Designing a minibinder against a LuxR family regulator

A phenylalanine, with valines and leucines for neighbours and arginines not far away, marks the site on this target, a two-component transcriptional regulator of the LuxR family from Nocardiopsis. An 86-residue minibinder starts with its first two helices laid across that site. Every structure and binding outcome here comes from computer prediction rather than measurement.

Target sequence: MDNPGFPRPHTPEVSHEKGTGPLITRVLIIGDQDVVRLGLCTAFEATQDIKVVGTTGDLRVAVARARQLRPDVAVVDMAALGERGNEVVRELSELDDPRVRVLALAVPSDRDNLVSCLRAGACGYILTGSDMSVITDAVRSLREGHTVLDPAVVGTVVEEFVRYEAAVCVGADDPDSCWKEQFTDREKDVVALVATGASNAEIAGVLGLSETTIKSHVSSVLAKRGLRNRVQLVVWAFRSGLVPVRGRDAVL

Starting binder sequence: DDDDDDDDEDEEIARIMSIIADTLIEQLEKGAISPEEAAGYVELMKLFRNFLEDLEDDGDDDDDEYEEAKDKINLFFELYDEFEAQ

The two are predicted to dock like this:
Amino acid sequence: MDNPGFPRPHTPEVSHEKGTGPLITRVLIIGDQDVVRLGLCTAFEATQDIKVVGTTGDLRVAVARARQLRPDVAVVDMAALGERGNEVVRELSELDDPRVRVLALAVPSDRDNLVSCLRAGACGYILTGSDMSVITDAVRSLREGHTVLDPAVVGTVVEEFVRYEAAVCVGADDPDSCWKEQFTDREKDVVALVATGASNAEIAGVLGLSETTIKSHVSSVLAKRGLRNRVQLVVWAFRSGLVPVRGRDAVL
Amino acid sequence: DDDDDDDDEDEEIARIMSIIADTLIEQLEKGAISPEEAAGYVELMKLFRNFLEDLEDDGDDDDDEYEEAKDKINLFFELYDEFEAQ
């Protein structure tokens, strides 16, 4: 049983470029808030399996420090950094020798950058106000190759993801225009069912067609509207008034 | 020009879907969310599955990101169905 926050005896460590058996996670802490960096240092140093190999408050040198220190995980305090934080996340995530897993820490007011941070390559995203045990566990999970998303932001990620996909939907500027004339009657039936969340197999069953035929109709509809994927099609269908809005469907 | 944007975006989308699914799976396994709360995400997971199904039709069946996302979405449904059966 892990007992986070309870100090463990430390064994003096002689540094090696490869872990020859010990499971020591090497962490670089990046962020411009001294109190946050100190708190993270204190929490990590209280463990026996996480070692802080460096800290920096200067984003301009963060990537160079990562190359020099070769951490397993970079913990980036995103608070008040905005787009500059996403740039650092992207550059860190692009390092390929050695690979660095990025854990982003953010405050709730940073929600506007959440999806951008994940798209930049962050492997984990945790709210700064979380217990330190949650943060240390996230570092361990990232070291093992897993991803971590704070459960409190899942709904926000979903909403921002849908909104992002909707923002790239070209041609939704006049929903009453001539879009109904662009689609065949069969394509309209398919779009309506796609918007309900039905799979191609389910649509094929309802319409008495093969799955291959349904896939062709979906592809044709996507091409006619300039839509890139099924998520965009669903969002477009709701915004165009093709499918009535109901309960949770209103989020779309 | 379709050269370097569409495939990269689909992989990023699949990775985000995988992260969301992984988080929901963990919360369900820990009992940190109830099956009723998880039910609110069932429609989202269906949308993700359908998105990935469309990519298989395009012949991009060898991408590790797509397969990882599919596996996690399927695991979410298996866990959810087990909780519903109780």

Each design changes only the binder and is compared with the running best, which at first is the starting sequence.

Design 1. Is predicted binding stronger or weaker with Glu9 to Asp, Ile16 to Leu and Phe51 to Leu together? Result: weaker. Before the changes, Glu9 forms salt bridges with the target's Arg119 and Arg228, Ile16 rests on its Leu118, and Phe51, in the second helix, lies against its Asn229 and Val231. A shorter acid and reshaped hydrophobic side chains may fit less well, but the model cannot place this binder reliably, and no single change can be blamed. The starting sequence remains the running best.

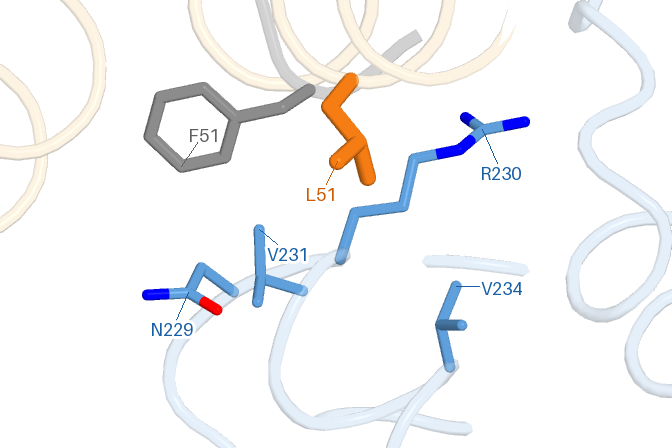
Phe51 to Leu near the target's Asn229, Arg230, Val231 and Val234, with the old side chain gray, the new one orange and target residues blue. In every panel, a dashed line is a polar contact in that particular model; the discussion ignores those that don't recur across predictions.

Design 2. How would you characterise the predicted outcome of Glu43 to Phe? Result: improved binding. The glutamate, in the second helix, only grazes the target's Thr196. The phenylalanine settles among the target's Ala195, Thr196, Gly197, Val234, Phe238 and Leu252. This largely nonpolar patch offers a carboxylate little, so the gain could come from removing the charge, adding the ring, or both. Phe43 joins the running best.

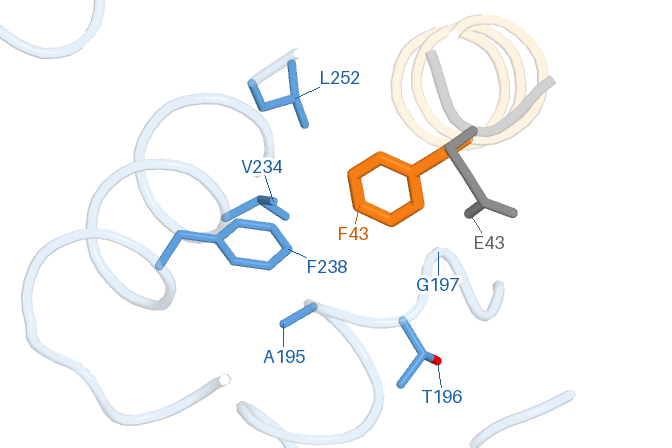
Glu43 to Phe beside the target's Ala195, Thr196, Val234, Phe238 and Leu252.

Design 3. Does Phe43 to Gln affect how the binder is predicted to bind? Result: it doesn't appear to. Glutamine gives up the ring's packing and only brushes the target's Thr196, Gly197 and Asp249, while the binder's Ile20 picks up the target's Val158. Since glutamine resembles glutamate without the charge, the earlier gain may owe more to losing the acid than to adding the ring. Phe43 stays.

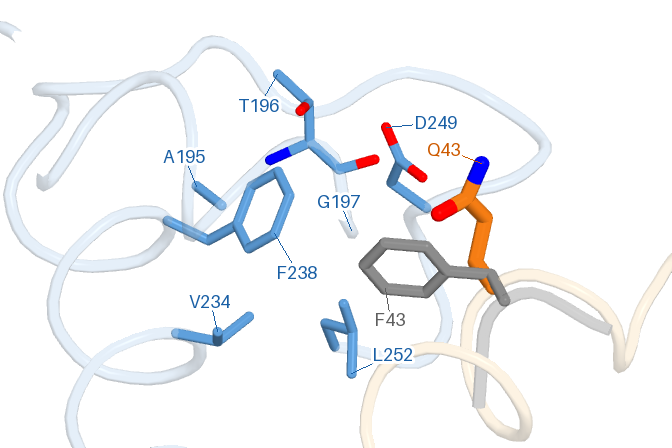
Phe43 to Gln near the target's Thr196, Gly197, Phe238 and Asp249.

Design 4. Relative to the running best, do Arg15 to Leu, Asp22 to Gln and Phe51 to Leu give a tighter or a looser predicted binder? Result: much looser. In the first helix, Arg15 hydrogen-bonds to the target's backbone at Leu118 and Ala122, which leucine's side chain cannot do, and Asp22 hydrogen-bonds to the target's Thr147. The ring that lies against the target's Asn229 and Val231 also goes. No dependable arrangement of the complex emerges, so the share of each change is unknown. None is kept.

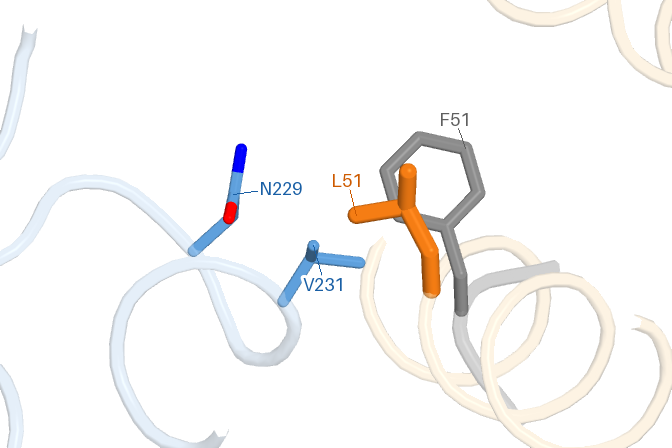
Phe51 to Leu beside the target's Asn229 and Val231.

Design 5. Which word suits the modelled binding after Glu12 to Ile, stronger or weaker? Result: stronger. The glutamate, in the first helix, both leans on the target's Arg119 and forms a salt bridge with it. Isoleucine keeps only the packing, and the binder's Ile20 gains contact with the target's Val158. Perhaps a nonpolar side chain against the arginine's hydrocarbon stem is worth more than this ion pair, especially with the binder's Glu9 close enough to supply one. Ile12 is carried forward.

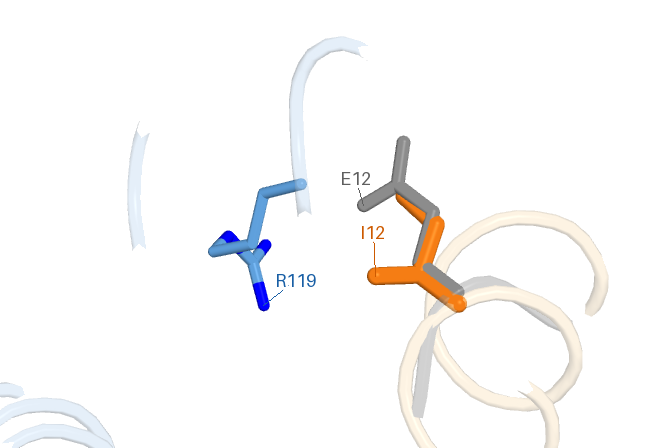
Glu12 to Ile next to the target's Arg119.

Design 6. What is the expected outcome of Ile19 to Phe, Leu44 to Phe and Asn50 to Ala? Result: essentially unchanged binding. Phe19 extends beyond the target's Thr147 and Leu149 to its Leu118, Cys123 and Val148. Phe44 adds the target's Phe161 to an existing contact with Val158. Ala50, however, forfeits hydrogen bonds to the target's backbone at Gly197 and Ala198. The target's Phe161 also gains the binder's Met17 as a partner and loses its Phe48. Gains and losses may cancel, and the running best stands.

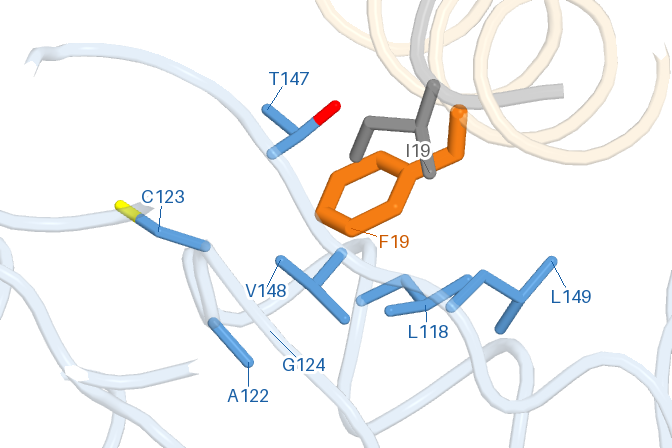
Ile19 to Phe among the target's Leu118, Cys123, Thr147, Val148 and Leu149.

Design 7. Does Asp6 to Glu make a difference to computed binding? Result: apparently not. Near the start of the first helix, aspartate hardly reaches the target's Arg228, whereas the longer glutamate rests against it. The charge is the same, and a little more contact at the rim of the interface seems to count for little. Asp6 is retained.

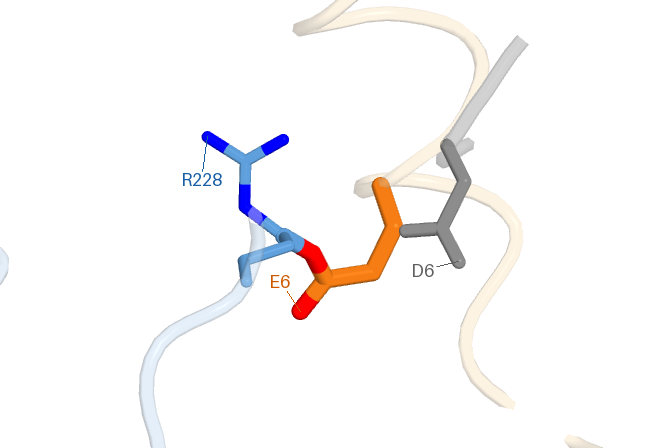
Asp6 to Glu next to the target's Arg228.

Design 8. Is the Phe48 to Leu variant predicted to bind more tightly or more loosely than the running best? Result: more loosely. From the second helix, Phe48 meets the target's Phe161, one aromatic residue against another. Leucine holds no consistent contact with the target. Being hydrophobic is apparently not enough here, and the reach and flat face of the ring probably matter. Phe48 stays.

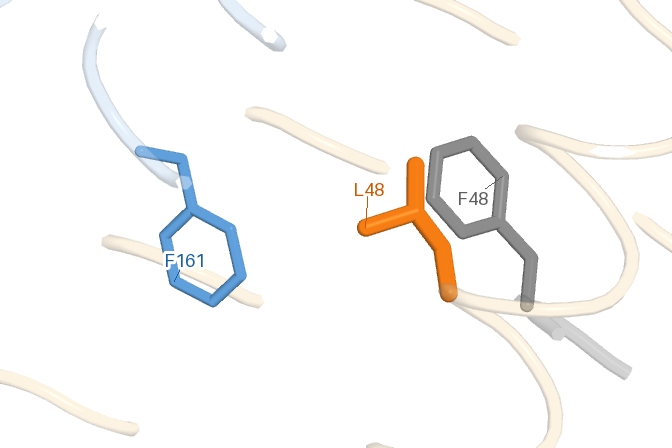
Phe48 to Leu opposite the target's Phe161.

Design 9. Should we expect stronger or weaker binding from Arg15 to Val, Lys46 to Glu and Asp57 to Asn? Result: far weaker, in the prediction. Valine cannot make Arg15's hydrogen bond to the target's Leu118 backbone, and asparagine cannot keep Asp57's salt bridge with the target's Lys215. The charge reversal at 46 falls on a residue that only skims the target's Gly197. The model finds no trustworthy placement for the binder. As in design 4, losing Arg15 accompanies a large drop, which is suggestive but does not isolate it. All are discarded.

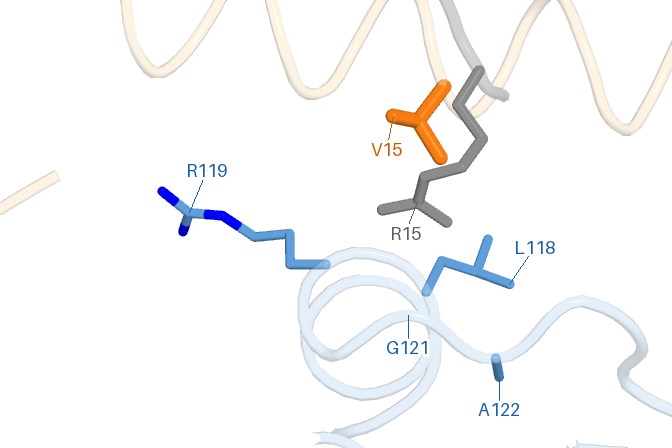
Arg15 to Val near the target's Leu118, Arg119, Gly121 and Ala122.

Design 10. How would you describe the modelled effect of Ile12 to Gln with Leu47 to Pro? Result: severely impaired binding. Gln12 hydrogen-bonds to the target's Arg119 where isoleucine packs, and Pro47 still touches the target's Val234. Elsewhere the binder gains some contacts, including Met17 with the target's Phe161, but Glu9 loses its salt bridge to the target's Arg119 and Phe43 leaves its Ala195. Proline lacks the backbone NH that a helix needs, so strain in the second helix is a plausible cause, though Gln12 may contribute. Neither is kept.

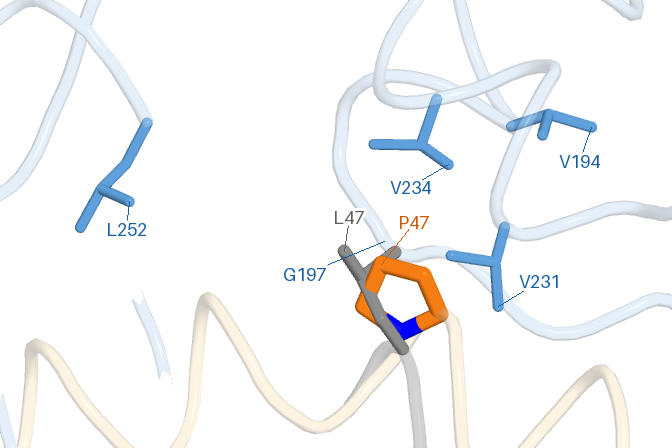
Leu47 to Pro near the target's Val194, Val231, Val234 and Leu252.

Design 11. Does Glu9 to Arg alter predicted binding? Result: it seems to, and binding weakens greatly. Glu9 pairs with the target's Arg119 and lies against its Arg228, although the target's like-charged Glu165 is close. Arginine loses the salt bridge and brings a positive charge up against Arg228. A new hydrogen bond from the binder's Asp22 to the target's Thr147 backbone does not make up for it. The target's arginines seem to set the charge preference here, and Glu9 stays.

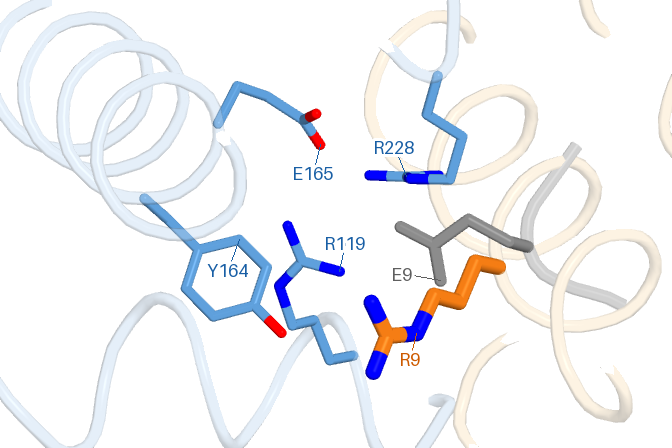
Glu9 to Arg among the target's Arg119, Tyr164, Glu165 and Arg228.

Design 12. Against the running best, is a binder with Asp22 to Asn and Leu47 to Val computed to be tighter or looser? Result: tighter. Asp22 has only a glancing contact with the target's Thr147, whereas asparagine, whose amide can donate a hydrogen bond, bonds to that residue's backbone. Valine keeps leucine's contact with the target's Val234 and adds Val231, perhaps because a compact side chain seats better there. The binder's Asp10 also gains a salt bridge with the target's Arg228. The credit cannot be divided, and both changes enter the running best.

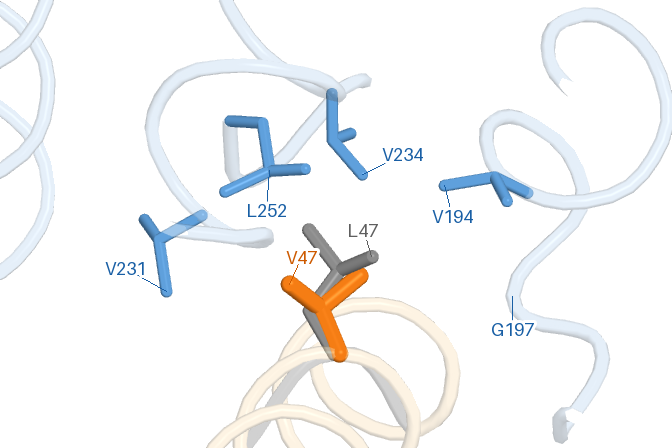
Leu47 to Val near the target's Val194, Val231, Val234 and Leu252.

Design 13. Does Ile19 to Met make predicted binding stronger or weaker? Result: neither; about equal. The flexible methionine keeps the target's Thr147 and Leu149 and stretches to its Leu118 and Cys123. Meanwhile the binder's Arg15 loses the target's Gly121 and Ala122, and Asp6 loses a backbone hydrogen bond with the target's Arg228. The wider packing may simply be offset. Ile19 remains for this round.

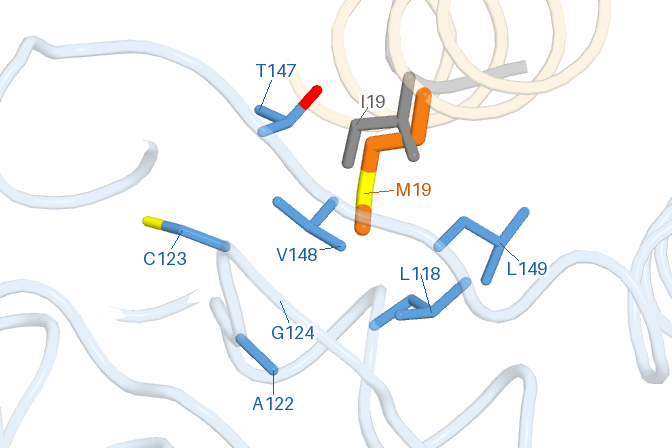
Ile19 to Met among the target's Leu118, Cys123, Thr147 and Leu149.

Design 14. How would you characterise the predicted outcome of Phe43 to Gln, now made alongside Ile12, Asn22 and Val47? Result: about unchanged binding. Glutamine trades the ring's broad contact for a hydrogen bond to the target's Ala195 backbone, still resting on its Thr196 and Leu252. The binder's Tyr41 and Asp57 lose their packing on the target's Val154 and Lys215, respectively. Again a neutral polar side chain seems to serve as well as an aromatic one. The running best keeps Phe43.

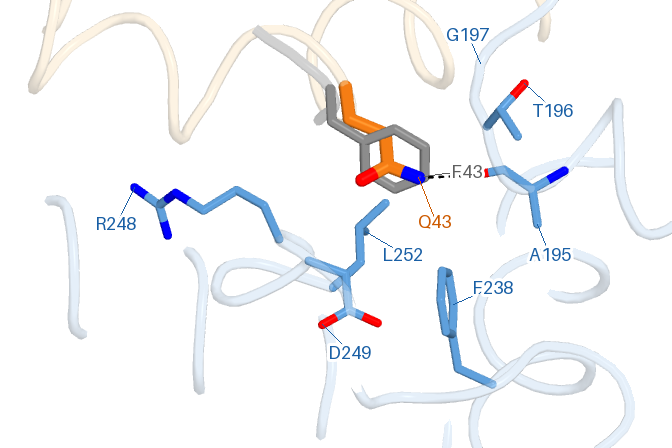
Phe43 to Gln beside the target's Ala195, Thr196, Phe238 and Leu252.

Design 15. Does Leu44 to Phe, on its own, affect modelled binding? Result: it doesn't appear to. Both side chains meet the target's Val158, but the ring exchanges the target's Val251 and Leu252 for its Val162. The binder's Leu24 and Phe48 gain contacts with the target's Val154 and Val231, respectively, while Asp6 and Asp10 lose their bonds to its Arg228. This nonpolar surface seems to accept either shape. Leu44 stays.

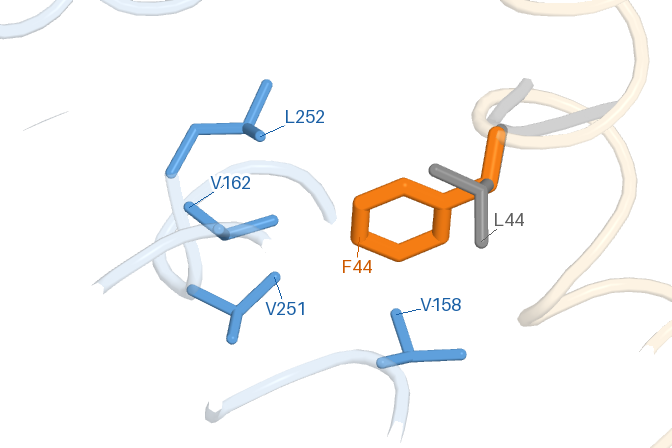
Leu44 to Phe near the target's Val158, Val162, Val251 and Leu252.

Design 16. Would you predict a tighter or a looser binder from Ile13 to Met, Ile19 to Met and Thr23 to Gly, all in the first helix? Result: tighter, as computed. Met13 keeps the target's Phe161 and reaches on to its Asn229 and Val231. Met19 adds the target's Leu118, Cys123 and Gly124, plus a backbone hydrogen bond with its Thr147. Gly23 gives up most of threonine's packing on the target's Leu149, Pro151 and Val154. That may let the helix settle closer, since the binder's Ser18 and Asn22 gain hydrogen bonds to the target's Thr147. Met19 alone makes little difference in design 13, so the gain probably needs at least one of its companions. All three are carried forward.

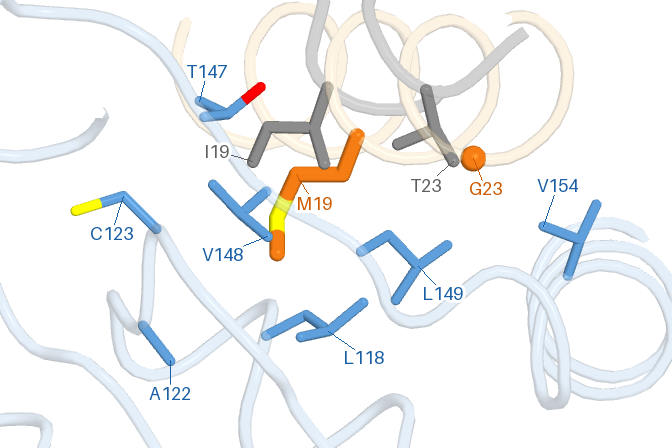
Ile19 to Met and Thr23 to Gly near the target's Leu118, Cys123, Thr147, Leu149 and Val154.

Design 17. Is expected binding stronger or weaker after Lys46 to Arg? Result: neither; about equal. Arginine lies against the target's Gly197, which lysine scarcely meets, and the binder's Tyr41 picks up the target's Val251. The charge is conserved and no new polar bond appears, which may explain the small effect. Lys46 is retained.

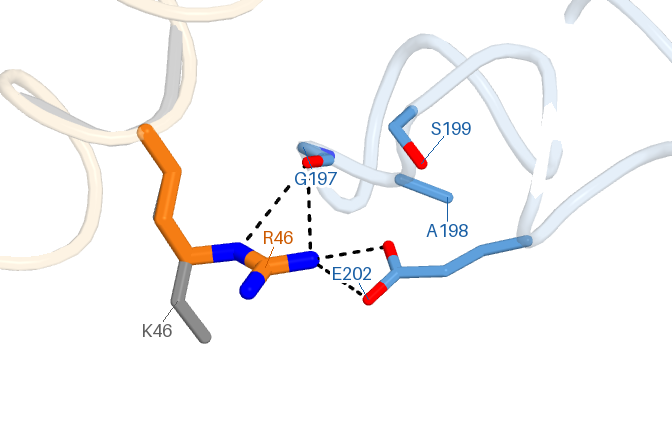
Lys46 to Arg beside the target's Gly197, Ala198, Ser199 and Glu202.

The overall best is design 16, which is predicted to bind far better than the start and has a confidently modelled interface. It carries Glu12 to Ile, Ile13 to Met, Ile19 to Met, Asp22 to Asn, Thr23 to Gly, Glu43 to Phe and Leu47 to Val.

Final binder sequence: DDDDDDDDEDEIMARIMSMIANGLIEQLEKGAISPEEAAGYVFLMKVFRNFLEDLEDDGDDDDDEYEEAKDKINLFFELYDEFEAQ

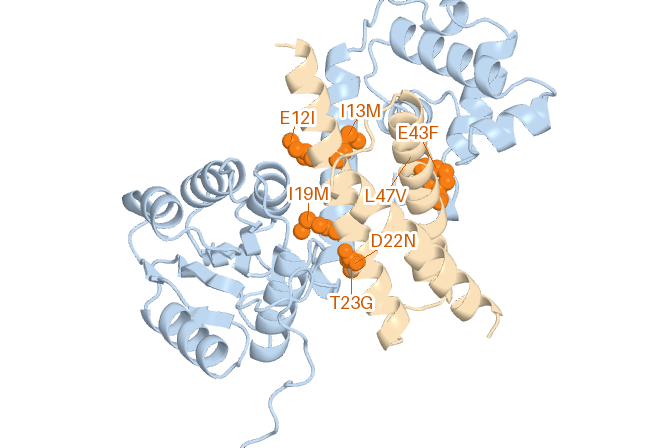
The final complex, with the target pale blue, the binder pale orange and the side chains that differ from the start shown as orange spheres.

What does this target want? The predictions favor a nonpolar centre, with Phe48 on the target's Phe161 and, in the best design, Met13, Ile16, Val47 and Phe51 covering its Phe161, Val231 and Val234. They favor isoleucine over glutamate at binder position 12 and an uncharged residue at 43, where phenylalanine and glutamine fare alike. Position 44 accepts leucine or phenylalanine, and 19 accepts isoleucine or methionine.

Around that centre, the predictions favor an acid at binder position 9, facing the target's Arg119 and Arg228. The best design also uses Arg15, Asn22 and Asn50 to hydrogen-bond to the target's backbone, and has glycine at 23, though none of these is tested alone.

The clearest things to avoid are arginine at binder position 9, leucine at 48 and glutamate at 43. With less certainty, because the changes come in groups, the predictions also weigh against proline at 47 and against replacing Arg15 or Phe51.